This site poses a problem of mixed chemistry: a loop crowded with charged and polar side chains lies beside a helix with exposed nonpolar surface, and a binder must complement both. The target is an Asp23/Gls24 family envelope stress response protein from Bacillota, possibly a single domain of it, and the binder is an antibody Fv. Every structure and binding outcome here is computed, not measured.

Target: MKEFVGGSCYVANEVIDTVIAQAAAKVEGVSQVRGYDAKNGRLKSHYDKLIQTESQDGHLITALTLSVSRDAVIKDVVYQAQVAIKEEVESMFGLVCDRVDVVVI

Starting design: VH: QVQLQESGPGLVQPSQSLSITCTVSGFSLKDNDVHWVRQSPGKGLEWLGVIQSDGDTDYNAAFISRLSISKDNSKSQVFFKMNSLQTNDTAIYFCVRDNSNKPTLDYWGQGTLVTVSA VL: DVLMTQTPLSLPVSLGDQASISCRSSQTWLLGFLLQYGEWYLQKPGQSPKLLIYKASNLDSGVPDRFSGSGSGTDFTLKISRVEAADLGVYYCFQNFLYPMTFGGGTKLEIK

Structure prediction before any mutation:
């Protein structure tokens, strides 16, 4: 269970991870977010081995695995995914996103 | 016009495997997902898993060690196999279409009763 | 897993009555995501479940307009303005937002 800094709102880990996956999936050049069913907007049953998020005291780190479109520049796509995830998590949940680790396949 | 029909064995002995074939018509397995759901007196309706249009699968964690879902797009058939049945696996088993235009389980097969007893 | 809790478990009515069935999700969604994916099914005796309502409030094709659905946060409600004999059976709520997808325990709508 995750908490907002300076408030009392309990958000399930699955909600935060869904937002992370959605943010990454919307980035141009990301073809797949592993553990995420982008067609239907759902986390897969085994997603917790593929999207790994930890938070403590209003701070969050996350790690995920992406595939990138054939013609995209990998470094640019990864950077945009990290930015998109950080911005969305901070704006929606009031958390501080310290690190987004990305594995490309 | 959309139809799904399950064909299964009816009676299964404990520890045996269950195989059910879902034959579909009125839609393409290349464009639609098919889910499996069972209904039992003890647990009500339980979602078991899905095979997606692209062939990817996802299973309920409670069943993942003994459940396999596959399909043949050209035959319009989805295959459900579950190993190591016990008496509490007695249920009606359904295949269900996921309508990709409204992500819902909109068309259900008639269901096939599977009884697990000696 | 998301727990879907239905109330009441049994709802005895007279034909023509208004009926109301509630479902509560164990998940809280700050952005209303669950509201977009909540569904209701009716299962008549000897039949498969049939979709009535999707995305909390949209009637499936062919469902009479005496049915309505609404939802706020974790709570979803199905209402029938005037119960007919064809409406008797077991109603299930369902969430399809997260795997594993989960059903409520059912509410039996039956004659007093």
């Amino acid at each position: 269970m995750k908490e907002f800094v300076g408030g009392s709102c309990y958000v399930a880990n699955e909600v935060i991870d869904t937002v992370i996956a959605q943010a990454a999936a919307k980035v141009e050049g990301v073809s797949q977010v592993r553990g995420y069913d982008a067609k239907n907007g759902r986390l897969k049953s085994h997603y917790d081995k593929l999207i790994q998020t930890e938070s403590q005291d209003g701070h969050l780190i996350t790690a995920l695995t992406l595939s990138v479109s054939r013609d995209a520049v990998i470094k640019d796509v990864v950077y945009q995914a990290q930015v998109a995830i950080k911005e969305e998590v901070e704006s929606m949940f009031g958390l501080v996103c310290d690190r987004v680790d990305v594995v490309v396949i | 016009q959309v139809q799904l029909q399950e064909s299964g064995p009816g009676l299964v002995q404990p520890s045996q495997s269950l195989s059910i074939t879902c034959t579909v018509s009125g839609f393409s397995l290349k464009d639609n997902d098919v889910h499996w759901v069972r209904q039992s007196p003890g647990k009500g309706l339980e979602w078991l898993g899905v095979i997606q249009s692209d062939g990817d699968t996802d299973y309920n964690a409670a069943f993942i060690s003994r459940l396999s879902i596959s399909k043949d797009n050209s035959k319009s058939q989805v295959f459900f196999k579950m190993n190591s049945l016990q008496t509490n696996d007695t249920a009606i088993y359904f295949c269900v279409r996921d309508n990709s235009n409204k992500p819902t389980l909109d068309y259900w097969g008639q269901g096939t009763l599977v009884t697990v007893s000696a | 897993d998301v727990l879907m809790t239905q109330t009441p478990l049994s709802l005895p009515v007279s034909l023509g009555d208004q009926a109301s069935i509630s479902c509560r999700s164990s998940q809280t969604w700050l952005l209303g995501f669950l509201l977009q994916y909540g569904e209701w099914y009716l299962q008549k005796p000897g039949q498969s479940p049939k979709l009535l309502i999707y995305k909390a409030s949209n009637l499936d094709s062919g469902v009479p307009d005496r049915f309505s659905g609404s939802g706020s946060g974790t709570d979803f409600t199905l209402k029938i303005s005037r119960v007919e004999a064809a409406d008797l059976g077991v109603y299930y709520c369902f969430q399809n937002f997260l795997y594993p997808m989960t059903f409520g325990g059912g509410t039996k709508l039956e004659i007093k």

Numbering is sequential along each chain. Binder residues are marked VH or VL, and unmarked residues belong to the target. Each candidate is compared with the parent, the best design so far.

## Candidate 1

VL N96W replaces a residue whose backbone hydrogen-bonds to Arg42, and VL F97Q a ring resting against Thr18. Of the two designs, the parent is the better predicted binder. The candidate has no reliable pose, so crowding and lost nonpolar contact are only possibilities.

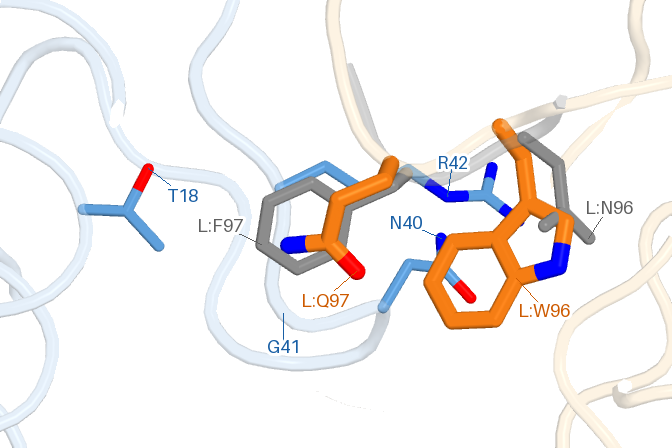
VL F97Q and N96W near Thr18, Asn40, Gly41 and Arg42, with old side chains gray, new ones orange and target residues blue. In every panel, a dashed line is a polar contact in that particular model; a bond that most other predictions lack is treated as absent in the text.

## Candidate 2

VH D98E alters a salt-bridge partner of Arg42, VL F33M a residue without steady contact, and VL L98F one lying against Glu14. Engineered into the parent, they tighten predicted binding, and all are carried forward. VH Glu98 keeps the bridge, VL Met33 grazes Thr18 and VL Phe98 still meets Glu14. Longer reach or fuller helix coverage may help.

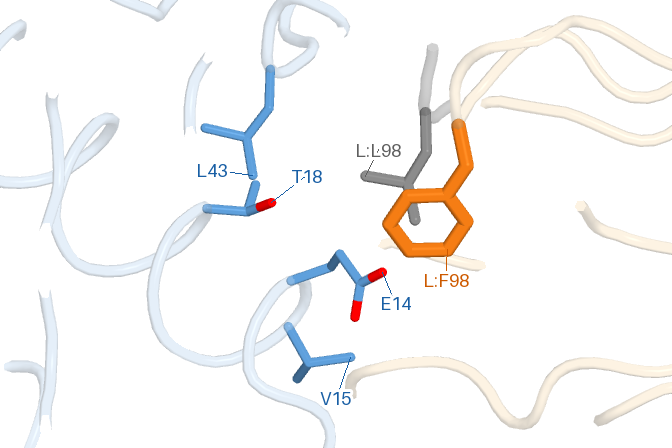
VL L98F beside Glu14, Val15, Thr18 and Leu43.

## Candidate 3

VH Q52H changes a hydrogen-bond partner of Asp37, and VL Y37R a residue with no consistent contact. With both introduced, predicted affinity rises, making this the parent. VH His52 bonds to Lys44, and VL Arg37 to the Asn40 backbone despite the like charge of nearby Arg42. VH Asp58 gains a salt bridge to Lys44 and VL Tyr99 a hydrogen bond to Arg42, so a richer polar network may be responsible.

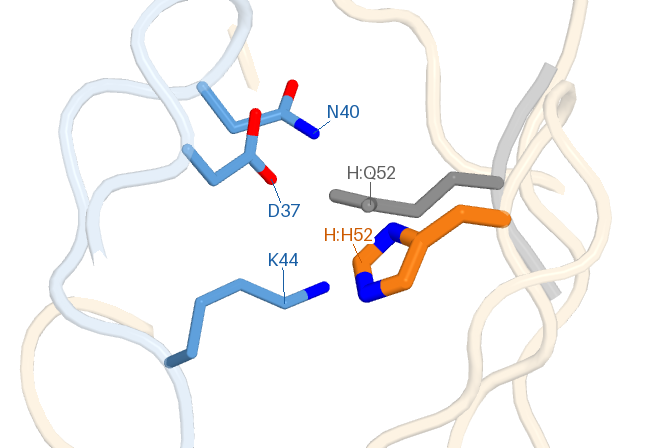
VH Q52H with Asp37, Asn40 and Lys44.

## Candidate 4

VH N32Y affects a residue without steady contact, and VL N96G the backbone partner of Arg42. The predicted effect is positive, and both are retained. VH Tyr32 makes no lasting contact, while VL Gly96 keeps a bond that needs no side chain. VL Met33 gains Val15, but VH His52 loses its Lys44 bond and VH Ser100 its Lys39 packing. These contacts do not clearly explain the gain.

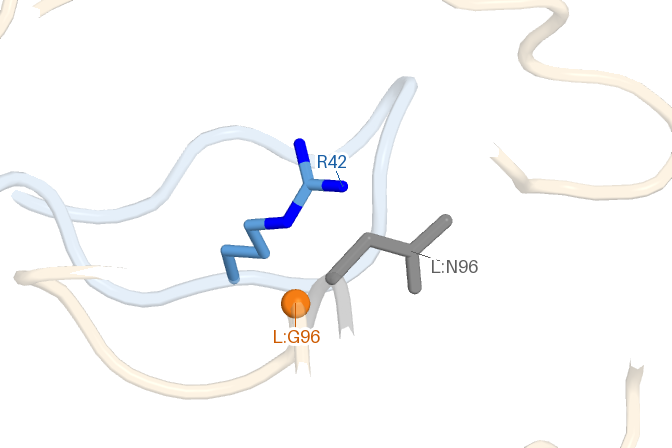
VL N96G next to Arg42.

## Candidate 5

VH D56Y removes a salt bridge to Lys44, VH Y59R changes a residue brushing Ser45, and VL G96R the backbone partner of Arg42. The prediction is a large impairment, with no dependable pose. Losing an acid and adding two arginines plausibly suits this basic loop poorly.

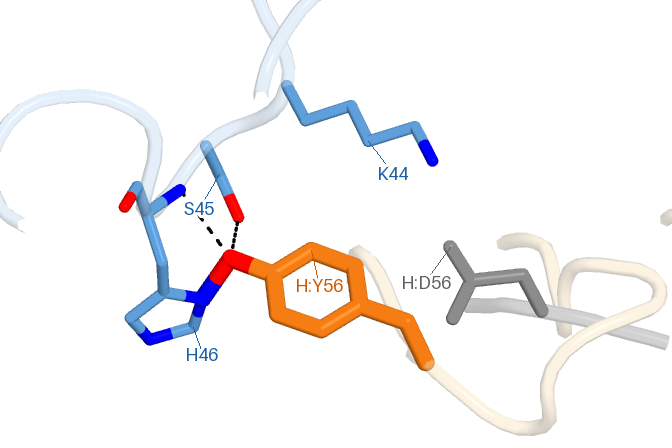
VH D56Y near Lys44, Ser45 and His46.

## Candidate 6

VH H52S shortens a residue skimming Asp37, Asn40 and Lys44, and VH E98W replaces the acid paired with Arg42. The candidate underperforms the parent in prediction. VH Ser52 only grazes Lys39, and VH Trp98 lies against Arg42 without balancing its charge. Two backbone bonds appear elsewhere, but they seem not to offset the lost bridge and lost contacts with Asn40, Val15 and Phe93.

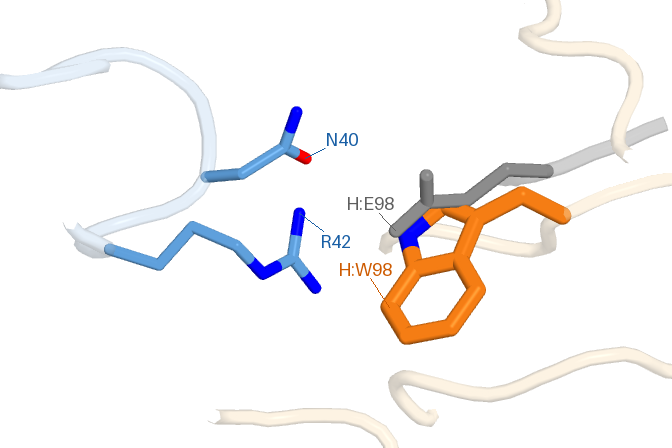
VH E98W with Asn40 and Arg42.

## Candidate 7

VH Y59F removes a hydroxyl from a residue lightly touching Ser45, and VL G96N restores asparagine at the backbone contact with Arg42. Of the two designs, the parent is expected to bind better. VH Phe59 forms a backbone bond to Ser45 and VL Asn96 keeps the Arg42 bond, so contacts do not explain the decline. Together with candidate 4, it hints that glycine suits this loop position.

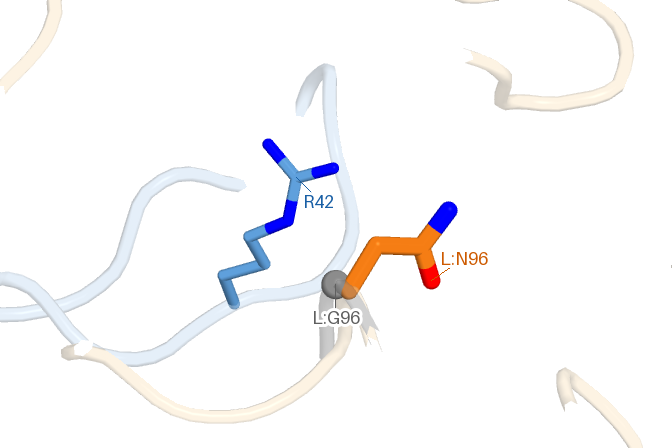
VL G96N beside Arg42.

## Candidate 8

VH S100E replaces a hydrogen-bond partner of Asn40, and VL F97L the ring against Thr18. The pair roughly preserves predicted binding, and the parent stays. VH Glu100 settles against Lys39, VL Leu97 only brushes Gly41 and Arg42, and VL Met33 loses Thr18. Either these contacts are dispensable or gains and losses cancel.

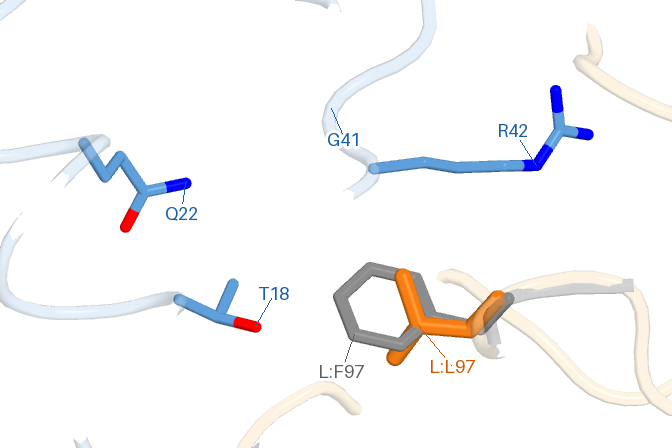
VL F97L among Thr18, Gln22, Gly41 and Arg42.

## Candidate 9

VH D33T removes a salt bridge to Lys39 and a hydrogen bond to Asn40, while VL T28V alters a marginal contact with Val15. With both introduced, predicted affinity falls sharply. Neither new residue holds a contact. VH Ile64 gains His46, but VH Ser53 and VH Ser100 lose their bonds to Lys39 and Asn40, and VL Leu30 leaves Val15. A loosened grip on the loop is a likely cause.

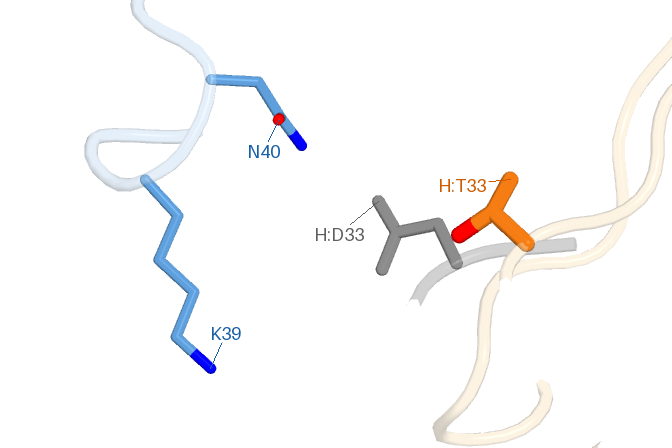
VH D33T near Lys39 and Asn40.

## Candidate 10

VH D33N neutralizes the partner of Lys39 and Asn40, and VL L30Y enlarges a residue nestled against Val15 and Phe93. The predicted effect is strongly negative, and no pose is trustworthy. Asparagine may surrender the salt bridge without adding surface, or tyrosine may crowd the nonpolar patch.

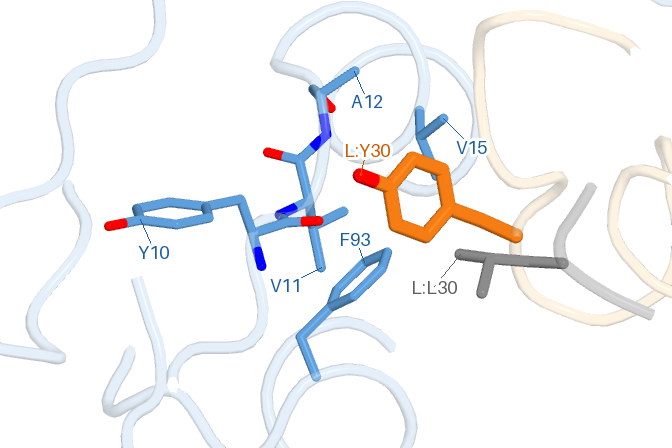
VL L30Y laid onto the parent's pose, with Tyr10, Val11, Ala12, Val15 and Phe93.

## Candidate 11

VH D58L replaces an acid that bridges to Lys44 and bonds to both the side chain and backbone of Ser45. VL G96L enlarges the backbone partner of Arg42. A severe impairment is predicted, without a credible pose. Leucine cannot make the acid's polar bonds and may also crowd VL position 96.

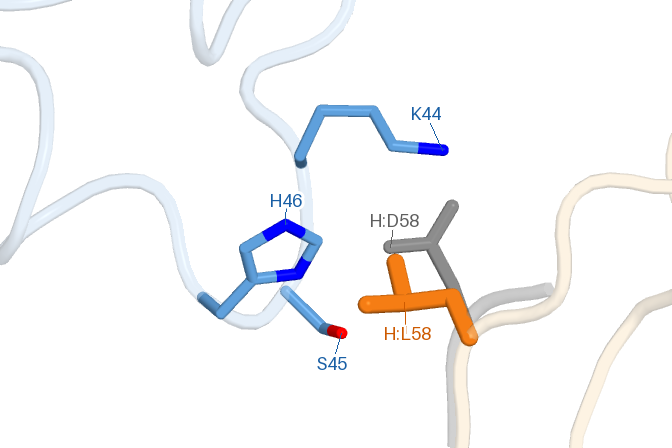
VH D58L overlaid on the parent's pose near Lys44, Ser45 and His46.

## Candidate 12

VH S53V and VH S100K replace hydrogen-bond partners of Lys39 and Asn40, respectively, and VL F97L the ring against Thr18. The candidate falls far behind the parent in predicted binding. VH Val53 disengages, VH Lys100 skims Lys39, VL Leu97 grazes Gly41 and Arg42, and VL Leu30 loses Phe93. Because candidate 8 tolerates VL F97L, the likelier causes are the lost VH Ser53 hydroxyl or a positive charge near Lys39.

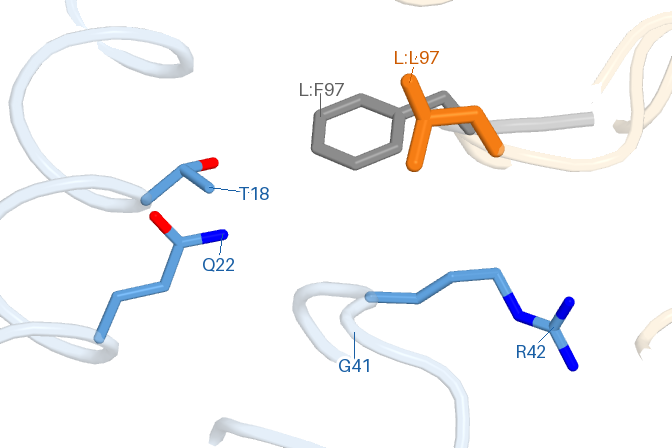
VL F97L with Thr18, Gln22, Gly41 and Arg42.

## Candidate 13

VH D33Y replaces the acid bound to Lys39 and Asn40, and VL G32E a residue without steady contact. Of the two designs, the candidate is the better predicted binder and becomes the parent. VH Tyr33 bonds to Asp37 and spreads across Asp37, Lys39 and Asn40, while VL Glu32 stays unengaged. The VH Asp31 backbone and VH Ser100 gain Lys39, and VH Glu98 gains Asn40, although VL contacts with Phe93 and Arg42 lapse. The ring apparently repays the lost salt bridge with coverage that threonine and asparagine cannot offer.

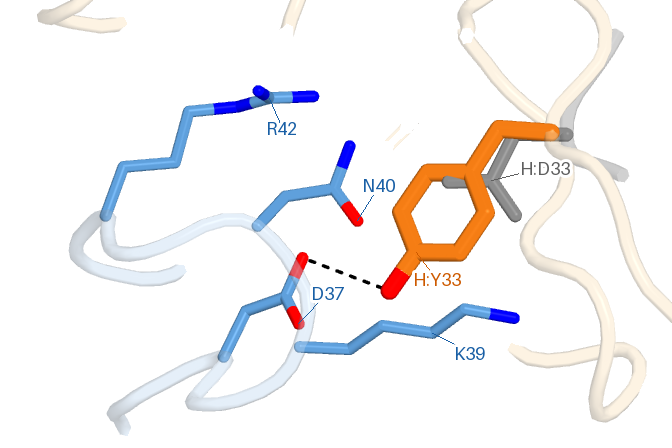
VH D33Y with Asp37, Lys39, Asn40 and Arg42.

## Candidate 14

VL R37S shortens a residue now only brushing Asn40 and Gly41, and VL F98P replaces the ring covering Glu14 and Val15. Engineered into the parent, they greatly loosen predicted binding, leaving the pose uncertain. Proline may both uncover the helix and distort the binder's loop.

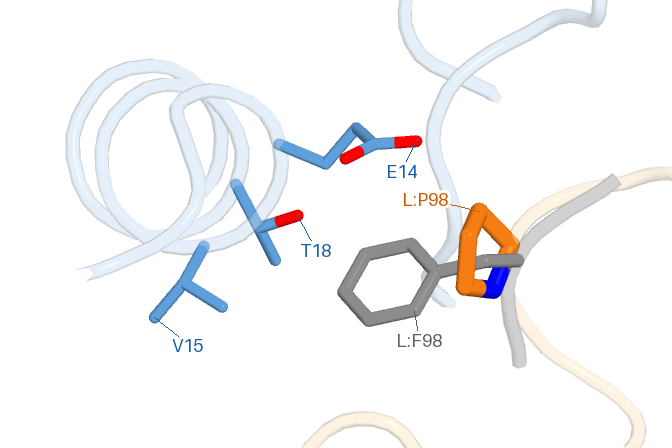
VL F98P placed on the parent's pose beside Glu14, Val15 and Thr18.

## Candidate 15

VH T57L changes a slight contact with Lys44. VL Y99S removes a ring that bonds to Arg42 and lies along Arg42, Lys44 and Ser45. With both introduced, expected affinity drops steeply, and no reliable pose emerges. Serine is probably too short to span this stretch.

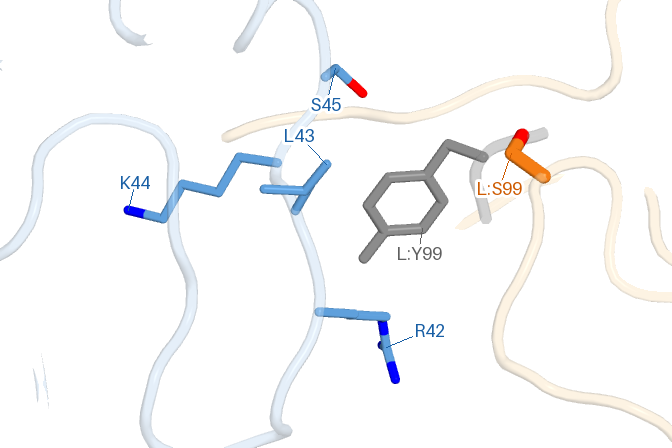
VL Y99S near Arg42, Leu43, Lys44 and Ser45.

## Candidate 16

VH Y32K alters a residue without steady contact, VL F98Y the ring on Glu14 and Val15, and VL Y99H the ring along Arg42, Lys44 and Ser45. The computed effect is strongly negative, and the pose is unresolved. Histidine's shorter reach, a hydroxyl near Val15 or the added positive charge could each contribute.

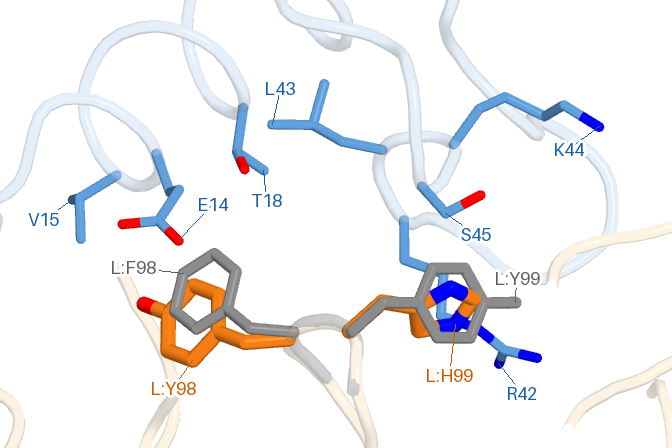
VL Y99H and F98Y laid onto the parent's pose, with Glu14, Val15, Thr18 and Arg42 to Ser45.

## Candidate 17

VH H35F changes a residue grazing Arg42, and VH D56P removes a salt bridge to Lys44. The prediction is a major impairment. VH Phe35 still grazes Arg42, but VH Pro56 disengages and VH Asp58 also loses Lys44. Leaving that lysine without either acid probably accounts for much of the loss.

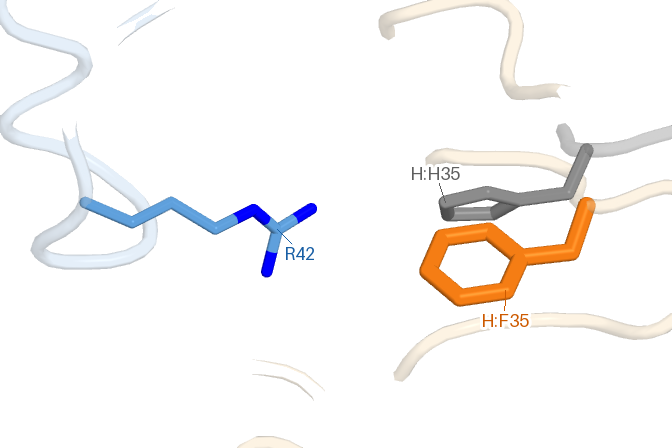
VH H35F beside Arg42.

## Candidate 18

VH T57V alters a light contact with Lys44, and VH D58H the acid holding Lys44 and Ser45. The candidate is predicted to underperform the parent by a wide margin. VH Val57 makes no steady contact, and VH His58 keeps the packing and Ser45 bonds but not the salt bridge. VL Gly96 regains Arg42, while VH Ser100 loses Asn40. The result suggests that charge matters at VH position 58.

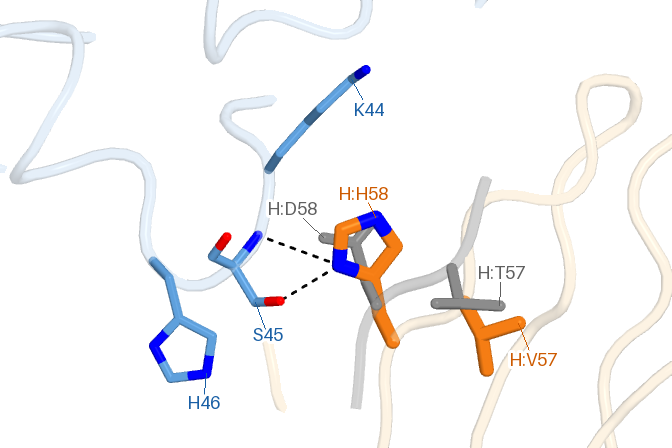
VH D58H and T57V with Lys44, Ser45 and His46.

## What the target favors

Candidate 13 is the best design overall, with a confidently modelled interface and far better predicted binding than the start. It carries VH N32Y, D33Y, Q52H and D98E, and VL G32E, F33M, Y37R, N96G and L98F.

Final design: VH: QVQLQESGPGLVQPSQSLSITCTVSGFSLKDYYVHWVRQSPGKGLEWLGVIHSDGDTDYNAAFISRLSISKDNSKSQVFFKMNSLQTNDTAIYFCVRENSNKPTLDYWGQGTLVTVSA VL: DVLMTQTPLSLPVSLGDQASISCRSSQTWLLEMLLQRGEWYLQKPGQSPKLLIYKASNLDSGVPDRFSGSGSGTDFTLKISRVEAADLGVYYCFQGFFYPMTFGGGTKLEIK

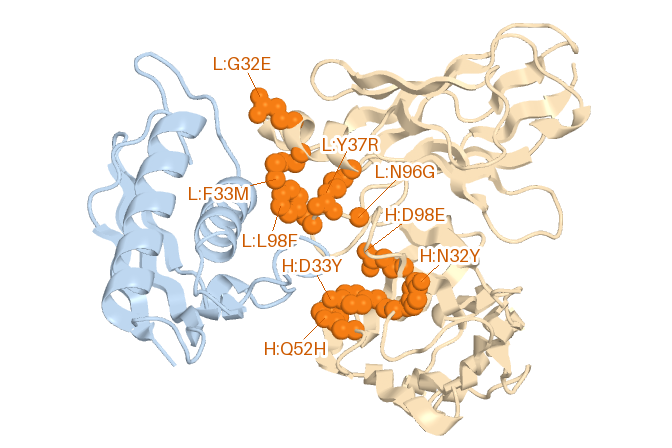
The whole final complex, with the target pale blue, the binder pale orange and side chains that differ from the start as orange spheres.

Every candidate combines mutations, so individual preferences remain inferences. The predictions favor acids facing the basic loop: VH Asp56 and VH Asp58 at Lys44, and VH Glu98 at Arg42. They also favor tyrosines that both cover the loop and hydrogen-bond to it, with VH Tyr33 across Asp37, Lys39 and Asn40 and VL Tyr99 along Arg42, Lys44 and Ser45. VH Ser53 and VH Ser100 add small polar contacts, and VH His52 lies against Asp37 and Lys44.

The helix appears to want nonpolar cover, chiefly VL Phe98 over Glu14 and Val15. VL Met33 and VL Phe97 meet Thr18, though that contact seems more negotiable, and VL Trp29 lies along Cys9 to Val11.

The predictions disfavor removing the acids at Lys44 or Arg42, adding positive charge without a compensating bond, and putting proline at contact positions. They likewise argue against shrinking VL Tyr99, placing a small neutral residue at VH position 33, or enlarging VL Gly96.